# An antibody Fv against an HTH CENPB-type domain

The antibody covered a highly charged surface of an HTH CENPB-type domain-containing protein from Leotiomycetes: a lysine-rich loop and neighboring helices bearing histidine, arginines and glutamates.

Target sequence: MNSNNQEARILLAIEAIHKDKKLSIRKAAMLYNIPRTTLRHRMEGLPLRTETRANRHNITELEEEVIVQYILDMDLRGFPPKLKNVEDMANDILESRGAKRVGKLWAHRFVKRRIELKTRFSRSGFD

Starting antibody: VH: QVQLQESGPGLVKPSQTLSLTCSFSGFSASDDDTDIGWIRQPSGKGLEWLAYIDDDDDAYYNPSLKSRLTISKDTSKNQVSLKITSVTAADTAVYFCARAHAFTYDYWGQGTLVTVSS VL: DIQMTQSTSSLSASVGDRVTITCRASQRIHKYLAWYQQKPGKAVKLLIYYASRLDSGVPSRFSGSGSGTDYTLTISSLQQEDFATYFCQQPYAIRATFGQGTKLEIK

The predicted pose of the binder on its target:
């Protein structure tokens, strides 16, 4: 099993299950070559936090969507941002509302967990 | 042919434990697609999700009510139960059980009214 | 949690009218959106899942659309049996949240 593609297969399987009422988790796990318990765990996810309380100190989900859209627009124009630029943008947003800066690994985790961005920041060479 | 039906006490006094049962047919509690949730609706108000039990019997609860809620499944009886401890008048509502697929509820019971009154 | 807002609490309409009901999420929900119909004394009925897919047995006069945070349910030619309360719900997270409902009343 190719572990580098497992995250993408998981996200596609979750979407397929939502699109098709007749597609069970067990059947989707077989079709997408994912352990069933892994797929169930990812669908049931980490506990949700409320947007108003949990996001006062961190980048909000709306602010994340803004960053995603910017990255996609820049990539379409032939100027894909580097991870440093993603970090800087997040920190600019946080500073504009007086919040604490993101942690050192935030940008790396952000692009890794957003399906829209994963292939655009895939490893290319030595960094 | 999928059917769910709630049963409950009708009237409960404050501070008591409310026990609700969802009996269902047309599918088995042991089937892959046997995820069951509980949702309630106070009179003239919106719907509030309470709890969810999946086909592996893992339970999930509304965080604002979590310490008061217990969901369980009896596979041999095709039943799912919900208990709510220390009830108050705010727990007066119609209580629904419903079957879920990917957190979308495709079959619902008709609901059972529970009134909390002294 | 993800808040769902139906800004219109009731609508009056006549049989044959085209009716649109709106729903807004507090964050992007990526088309993970369901619509339900509720009538007094009856089980709640799923109408639409994944924003635009009709559940089995739902009449084709019902349709859904939307993306991001803004979603709509449309009834193209209202029938007598369509007078009910309609709720949106996000199945994006296991903790389901519902709109407050839009009651569709006969004019």
């Amino acid at each position: 099993m190719n572990s580098n593609n497992q995250e993408a297969r998981i996200l596609l399987a979750i979407e397929a299950i939502h699109k098709d009422k007749k597609l069970s988790i067990r059947k989707a796990a077989m079709l997408y070559n994912i352990p069933r318990t892994t797929l169930r765990h990812r669908m049931e996810g980490l506990p949700l936090r409320t947007e108003t309380r949990a996001n006062r100190h961190n980048i909000t989900e709306l602010e994340e969507e803004v960053i995603v859209q910017y990255i996609l627009d820049m990539d379409l124009r032939g100027f894909p941002p580097k991870l440093k630029n993603v970090e800087d943008m997040a920190n600019d947003i946080l500073e504009s509302r007086g919040a604490k800066r993101v942690g050192k690994l935030w940008a790396h985790r952000f692009v890794k967990r957003r399906i829209e961005l994963k292939t655009r920041f895939s490893r290319s060479g030595f960094d | 042919q999928v059917q769910l039906q709630e049963s409950g006490p009708g009237l409960v006094k404050p501070s008591q434990t409310l026990s609700l049962t969802c009996s269902f047919s047309g599918f088995s509690a042991s089937d892959d697609d046997t995820d069951i949730g509980w949702i309630r609706q106070p009179s003239g108000k919106g719907l509030e999700w309470l709890a969810y039990i999946d086909d592996d019997d893992d339970a999930y609860y509304n965080p604002s009510l979590k310490s008061r809620l217990t969901i369980s499944k009896d596979t041999s009886k095709n039943q799912v139960s919900l208990k709510i401890t220390s009830v108050t008048a705010a727990d007066t509502a119609v209580y629904f059980c419903a079957r879920a697929h990917a957190f979308t509820y495709d079959y619902w019971g008709q609901g059972t009214l529970v009134t909390v009154s002294s | 949690d993800i808040q769902m807002t139906q800004s219109t609490s009731s609508l009056s309409a006549s049989v044959g009218d085209r009716v649109t009901i709106t729903c807004r999420a507090s964050q992007r929900i990526h088309k993970y959106l369901a619509w339900y119909q509720q009538k007094p004394g009856k089980a709640v009925k799923l109408l639409i899942y994944y924003a635009s897919r009709l559940d089995s047995g739902v009449p084709s006069r019902f349709s859904g659309s939307g993306s991001g945070t803004d979603y709509t349910l449309t009834i193209s030619s209202l029938q007598q049996e369509d007078f009910a309360t309609y709720f949106c719900q996000q199945p994006y997270a296991i903790r389901a949240t519902f709109g407050q409902g839009t009651k569709l009343e006969i004019k």

All structures and binding outcomes here were computed, with no experimental support. Numbering runs sequentially along each chain, and antibody residues are marked VH or VL. Each mutant was built on and compared with the parent sequence, the best design up to that point.

## Around target His18 and the adjoining loop

VH Asp33Lys and VH Ala102Tyr were tested together. The aspartate had rested against target Ser24, while the alanine had touched target His18 and hydrogen-bonded to it through its backbone. Computed binding went down sharply. No reliable complex was predicted. Tyrosine may have crowded His18, or lysine may have been repelled by the basic surface.

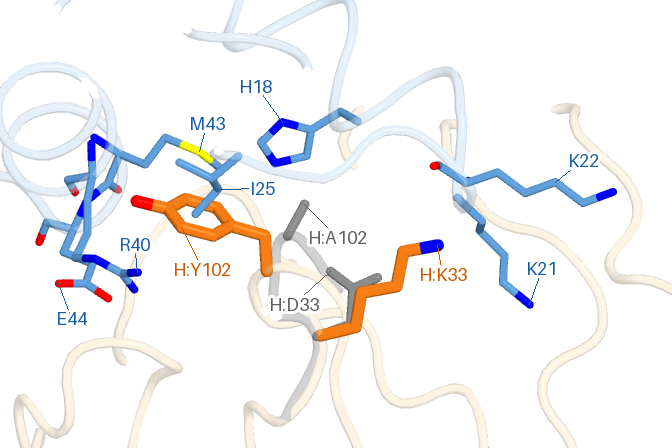
VH Ala102Tyr and Asp33Lys on the parent pose near target His18, Lys21 and Lys22, with old side chains gray, new ones orange and target residues blue. In every panel, a dashed line is a polar contact in that particular model; some don't hold up in repeat predictions, and the text doesn't count them.

VL Gln27Arg changed a CDR-L1 residue that had no consistent contact with the target. It was predicted to be neutral and was not kept. The pose shifted and VH Asp54 came to rest against target Arg40, but the new arginine found no steady partner, which probably explains its lack of effect.

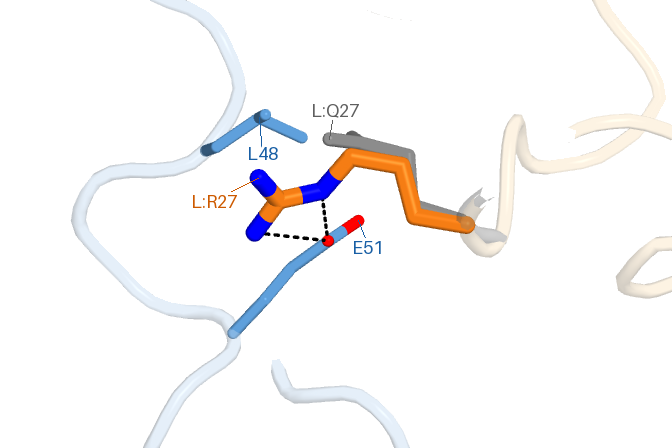
VL Gln27Arg on the mutant pose, with target Leu48 and Glu51.

VL Tyr32Arg and VL Tyr49Arg replaced rings that lay against target His18 and Lys21, respectively. The pair was predicted to weaken binding greatly. The mutant had no dependable pose, plausibly because it exchanged flat packing surfaces for positive charges beside a lysine-rich loop.

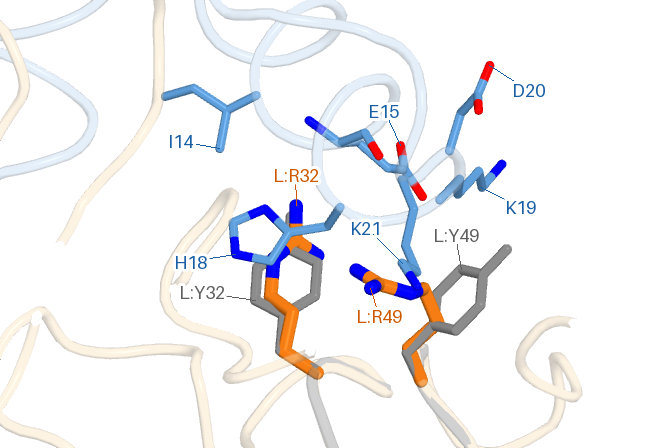
VL Tyr32Arg and Tyr49Arg on the parent pose, near target Glu15, His18 and Lys21.

VL Pro91Val altered a CDR-L3 residue whose backbone hydrogen-bonded to target His18. The mutation was computed to be highly unfavorable, and the binding mode became uncertain. Valine has the same backbone carbonyl, so the likelier loss was the proline ring's shape or its restraint on the loop.

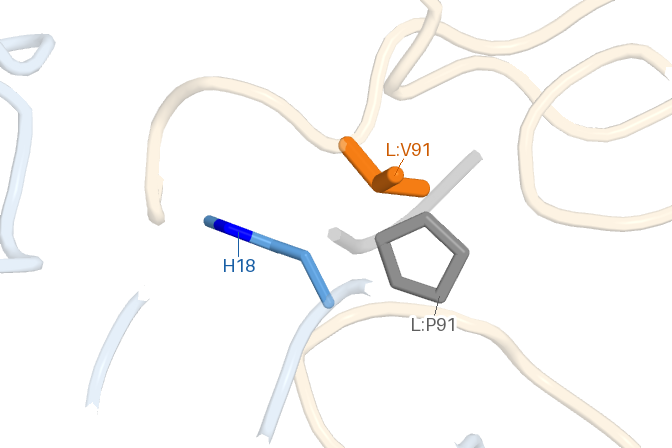
VL Pro91Val beside target His18.

VH His101Arg replaced a CDR-H3 histidine that hydrogen-bonded to the target backbone at Ile17, Asp20 and Lys21 and nestled against Ile17 and Lys21. It was expected to reduce affinity severely. No convincing pose emerged. Backbone partners have little freedom to move, so a longer, positively charged side chain probably could not meet them.

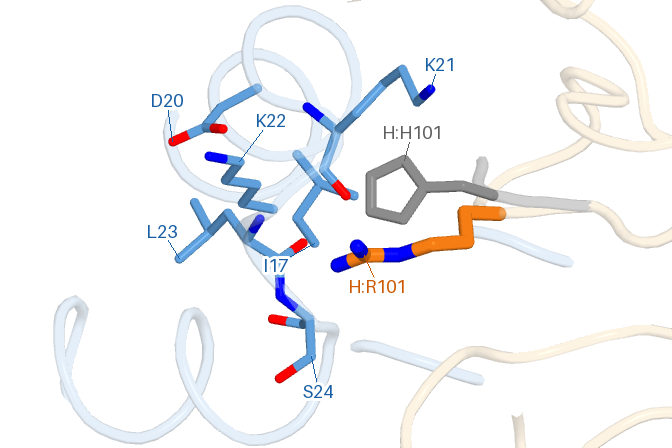
VH His101Arg on the parent pose, with target Ile17, Asp20 and Lys21.

VH Tyr52His came with VH Asp106Lys. The tyrosine had only grazed target Glu44, whereas the aspartate had packed against target Lys21 and formed a salt bridge with it. This mutant was predicted to be strongly deleterious and could not be placed reliably. Charge reversal beside Lys21 is the obvious suspect, though it was not tested alone.

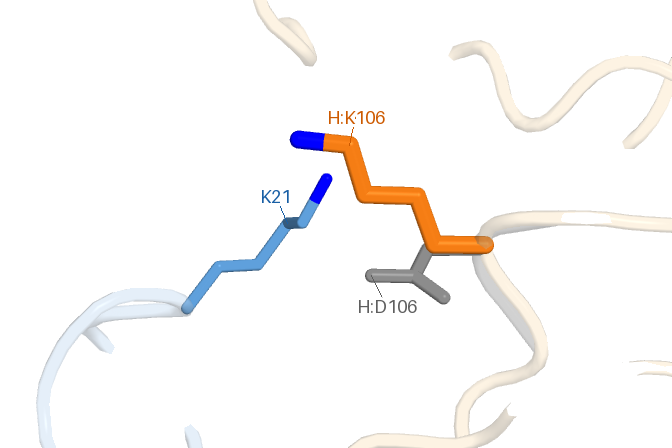
VH Asp106Lys on the parent pose, beside target Lys21.

## Target Ser24, the arginines and Glu44

The next mutant combined VH Asp33Thr, VH Asp56Ile and VL Tyr92Leu. VH Asp33 had touched target Ser24, VH Asp56 had formed salt bridges with target Arg36 and Arg40, and VL Tyr92 had no lasting contact. Computed binding went up, and this became the parent sequence.

In a shifted pose, threonine still touched Ser24, isoleucine lay against Arg40, and leucine made no steady contact. Both VH Asp56 bridges were gone, as was one from VH Asp55 to target Arg36. The contacts do not explain the gain, and no single mutation can take the credit.

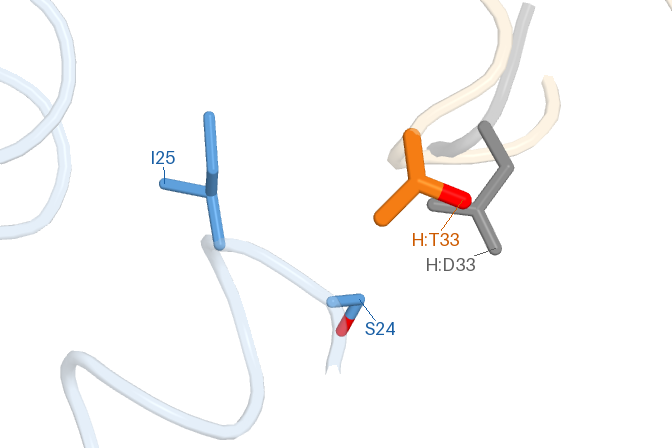
VH Asp33Thr on the mutant pose, near target Ser24 and Ile25.

VH Asp32Trp and VH Asp54Glu changed two aspartates. The first had formed a salt bridge with target Arg26, and the second had paired with target Arg40 while sitting near target Glu44. Together they were predicted to weaken binding markedly, leaving no trustworthy pose. Tryptophan cannot form a salt bridge, and glutamate may have brought its charge closer to Glu44.

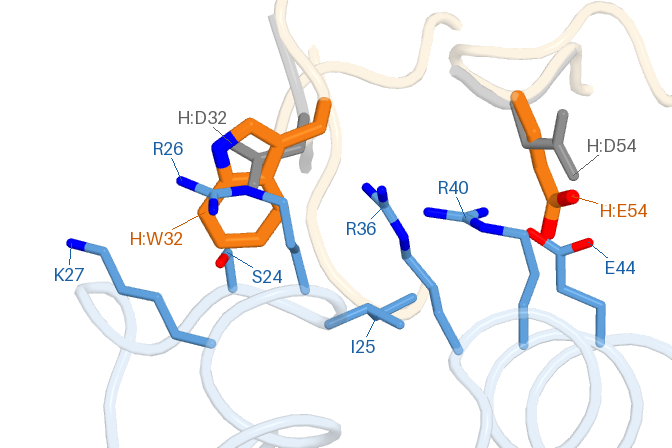
VH Asp32Trp and Asp54Glu on the parent pose, with target Arg26, Arg40 and Glu44.

VH Tyr60Phe removed the hydroxyl from a CDR-H2 residue that both touched and hydrogen-bonded to target Glu44. It was expected to enhance affinity and was carried forward. The ring stayed against Glu44 without the hydrogen bond. Perhaps that bond had not repaid the cost of taking the hydroxyl out of water, but the contacts leave the reason open.

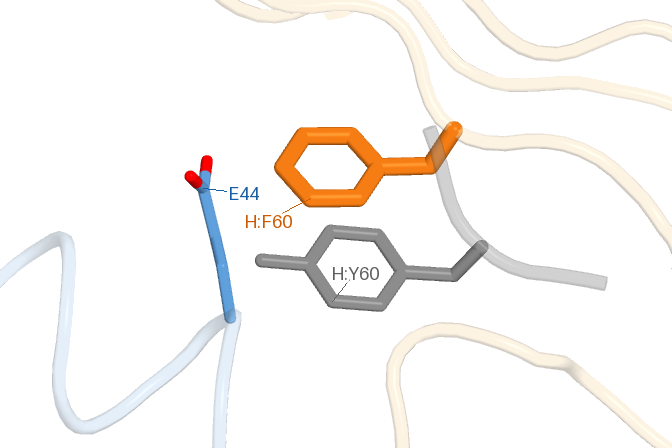
VH Tyr60Phe beside target Glu44.

VL Ile94Gln put an amide in place of a hydrophobic CDR-L3 side chain that also leaned on target Glu44. The change was computed to be unfavorable. Glutamine scarcely reached Glu44, and VL Pro91 lost its backbone hydrogen bond to target His18, suggesting that isoleucine helped seat the loop.

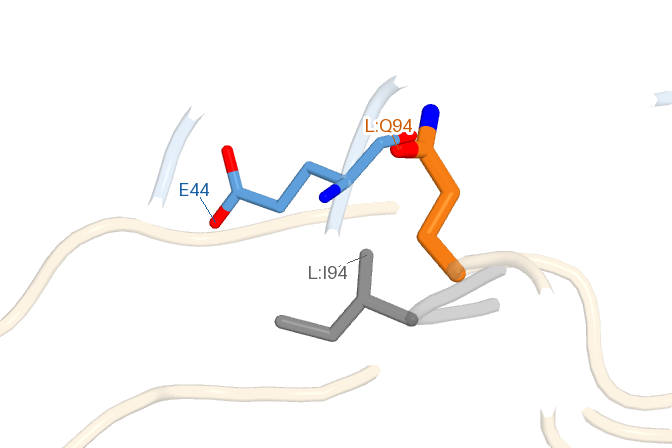
VL Ile94Gln beside target Glu44.

## Across the site, from target Lys19 to Arg40

VH His101Arg was then paired with VL Arg53Asn. In this parent sequence, the histidine hydrogen-bonded to the target backbone at Ile17 and Asp20, and the arginine did so at Lys19. Computed binding fell steeply, with no well-defined complex. VH His101Arg had done similar damage alone, so the effect of the asparagine remained unknown.

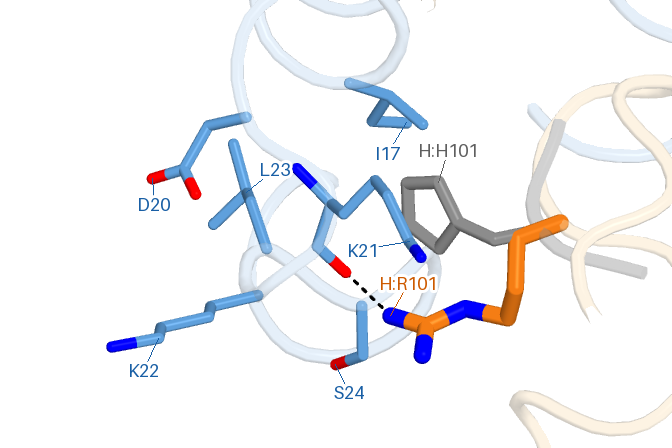
VH His101Arg with target Ile17, Asp20 and Lys21.

VH Asp54Tyr was combined with the reversion VH Ile56Asp. The aspartate had been pressed against the like-charged target Glu44, and the isoleucine against target Arg40. The pair was predicted to be beneficial, and both mutations entered the parent sequence.

VH Tyr54 packed against Arg40 and Glu44 and hydrogen-bonded to the latter, while VH Asp56 and Asp58 each gained a salt bridge to Arg40. The exchange probably relieved repulsion at Glu44 while placing negative charge where the arginine could use it.

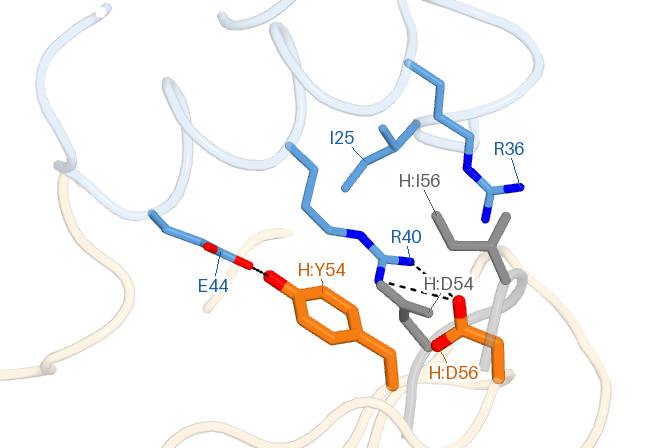
VH Asp54Tyr and Ile56Asp near target Arg36, Arg40 and Glu44.

Another mutant carried VH Asp32Glu, VH Asp55Thr and VL Asp55Ser. VH Asp32 had hydrogen-bonded to target Ser24 and paired with target Arg26. VH Asp55 had only brushed target Arg36 and Arg40, and VL Asp55 had formed a salt bridge with target Lys21. The combination was expected to reduce affinity substantially.

Glutamate kept the Arg26 bridge but not the Ser24 hydrogen bond, threonine had no stable contact, and serine hardly met Lys21. The pose moved, and hydrogen bonds to target His18 and Lys19 were lost, so local changes seem to have unsettled the wider interface.

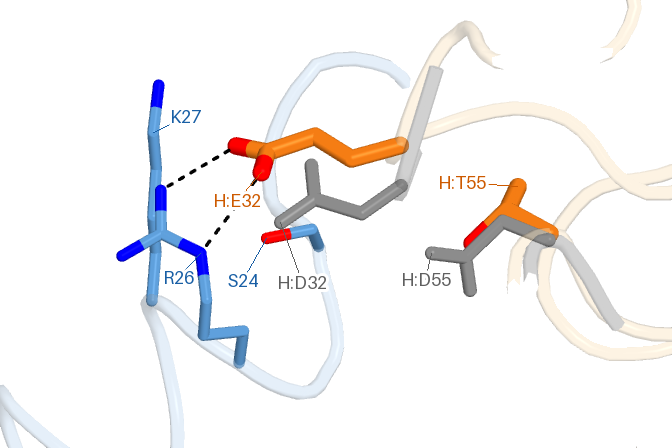
VH Asp32Glu and Asp55Thr on the mutant pose, with target Ser24, Arg26 and Lys27.

VH Asp56Glu, VH Phe60Tyr and VL Pro91Ala changed residues that contacted target Arg40, Glu44 and His18, respectively. The set was computed to be very unfavorable. Glutamate failed to keep the salt bridge, tyrosine regained its hydrogen bond to Glu44, and alanine retained the backbone bond to His18 but lost the packing. Each may have contributed, since phenylalanine had already outperformed tyrosine at VH 60.

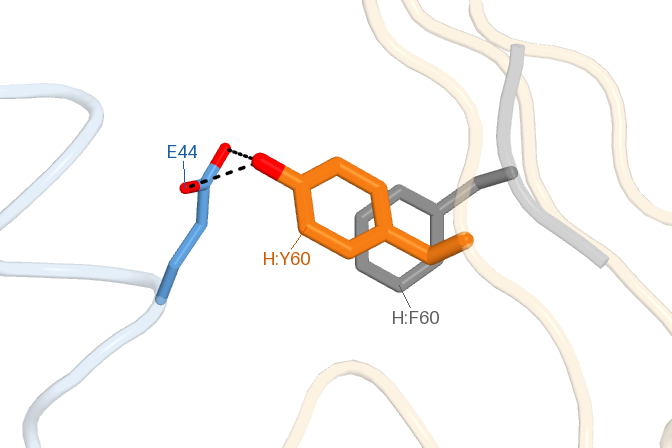
VH Phe60Tyr beside target Glu44.

VH Thr33Asp, VH His101Lys and VH Ala102Pro were made together. The threonine had touched target Lys22 and Ser24, the histidine had bonded to the target backbone, and the alanine's own backbone had bonded to target His18. The mutant was predicted to be severely deleterious and gave no credible pose. Lysine probably could not mimic the histidine ring, and proline, which lacks a backbone NH, may have disrupted the bond to His18.

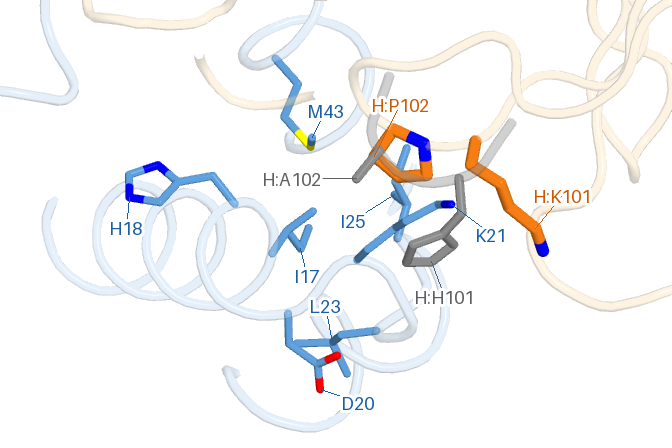
VH Ala102Pro and His101Lys with target Ile17, His18, Asp20 and Lys21.

## The whole interface

The best design carried VH Asp33Thr, Asp54Tyr and Tyr60Phe, plus VL Tyr92Leu. Its computed binding was far better than that of the starting antibody, although the interface was predicted with only moderate confidence.

Best sequence: VH: QVQLQESGPGLVKPSQTLSLTCSFSGFSASDDTTDIGWIRQPSGKGLEWLAYIYDDDDAFYNPSLKSRLTISKDTSKNQVSLKITSVTAADTAVYFCARAHAFTYDYWGQGTLVTVSS VL: DIQMTQSTSSLSASVGDRVTITCRASQRIHKYLAWYQQKPGKAVKLLIYYASRLDSGVPSRFSGSGSGTDYTLTISSLQQEDFATYFCQQPLAIRATFGQGTKLEIK

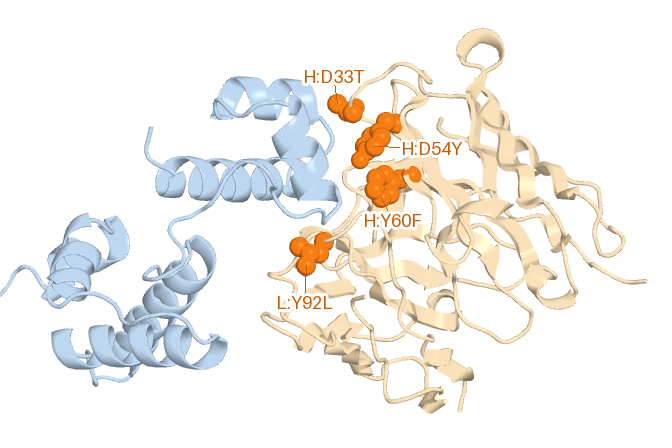
The final complex, with the target pale blue, the antibody pale orange and side chains that differ from the start as orange spheres.

Around target His18 and Lys21, the predictions favor keeping histidine at VH 101 and proline at VL 91, both supported by single mutations. Combined mutations suggest also keeping a small alanine at VH 102, tyrosines at VL 32 and 49, and aspartates at VH 106 and VL 55 to pair with Lys21.

Around target Glu44, they favor uncharged packing residues: phenylalanine at VH 60, isoleucine at VL 94, and tyrosine at VH 54, the last alongside an aspartate at VH 56 for target Arg40. Near target Ser24 and Arg26, they point less directly to aspartate at VH 32 and threonine at VH 33. They argue against adding positive charge opposite the lysine-rich loop or reshaping the residues that hold His18.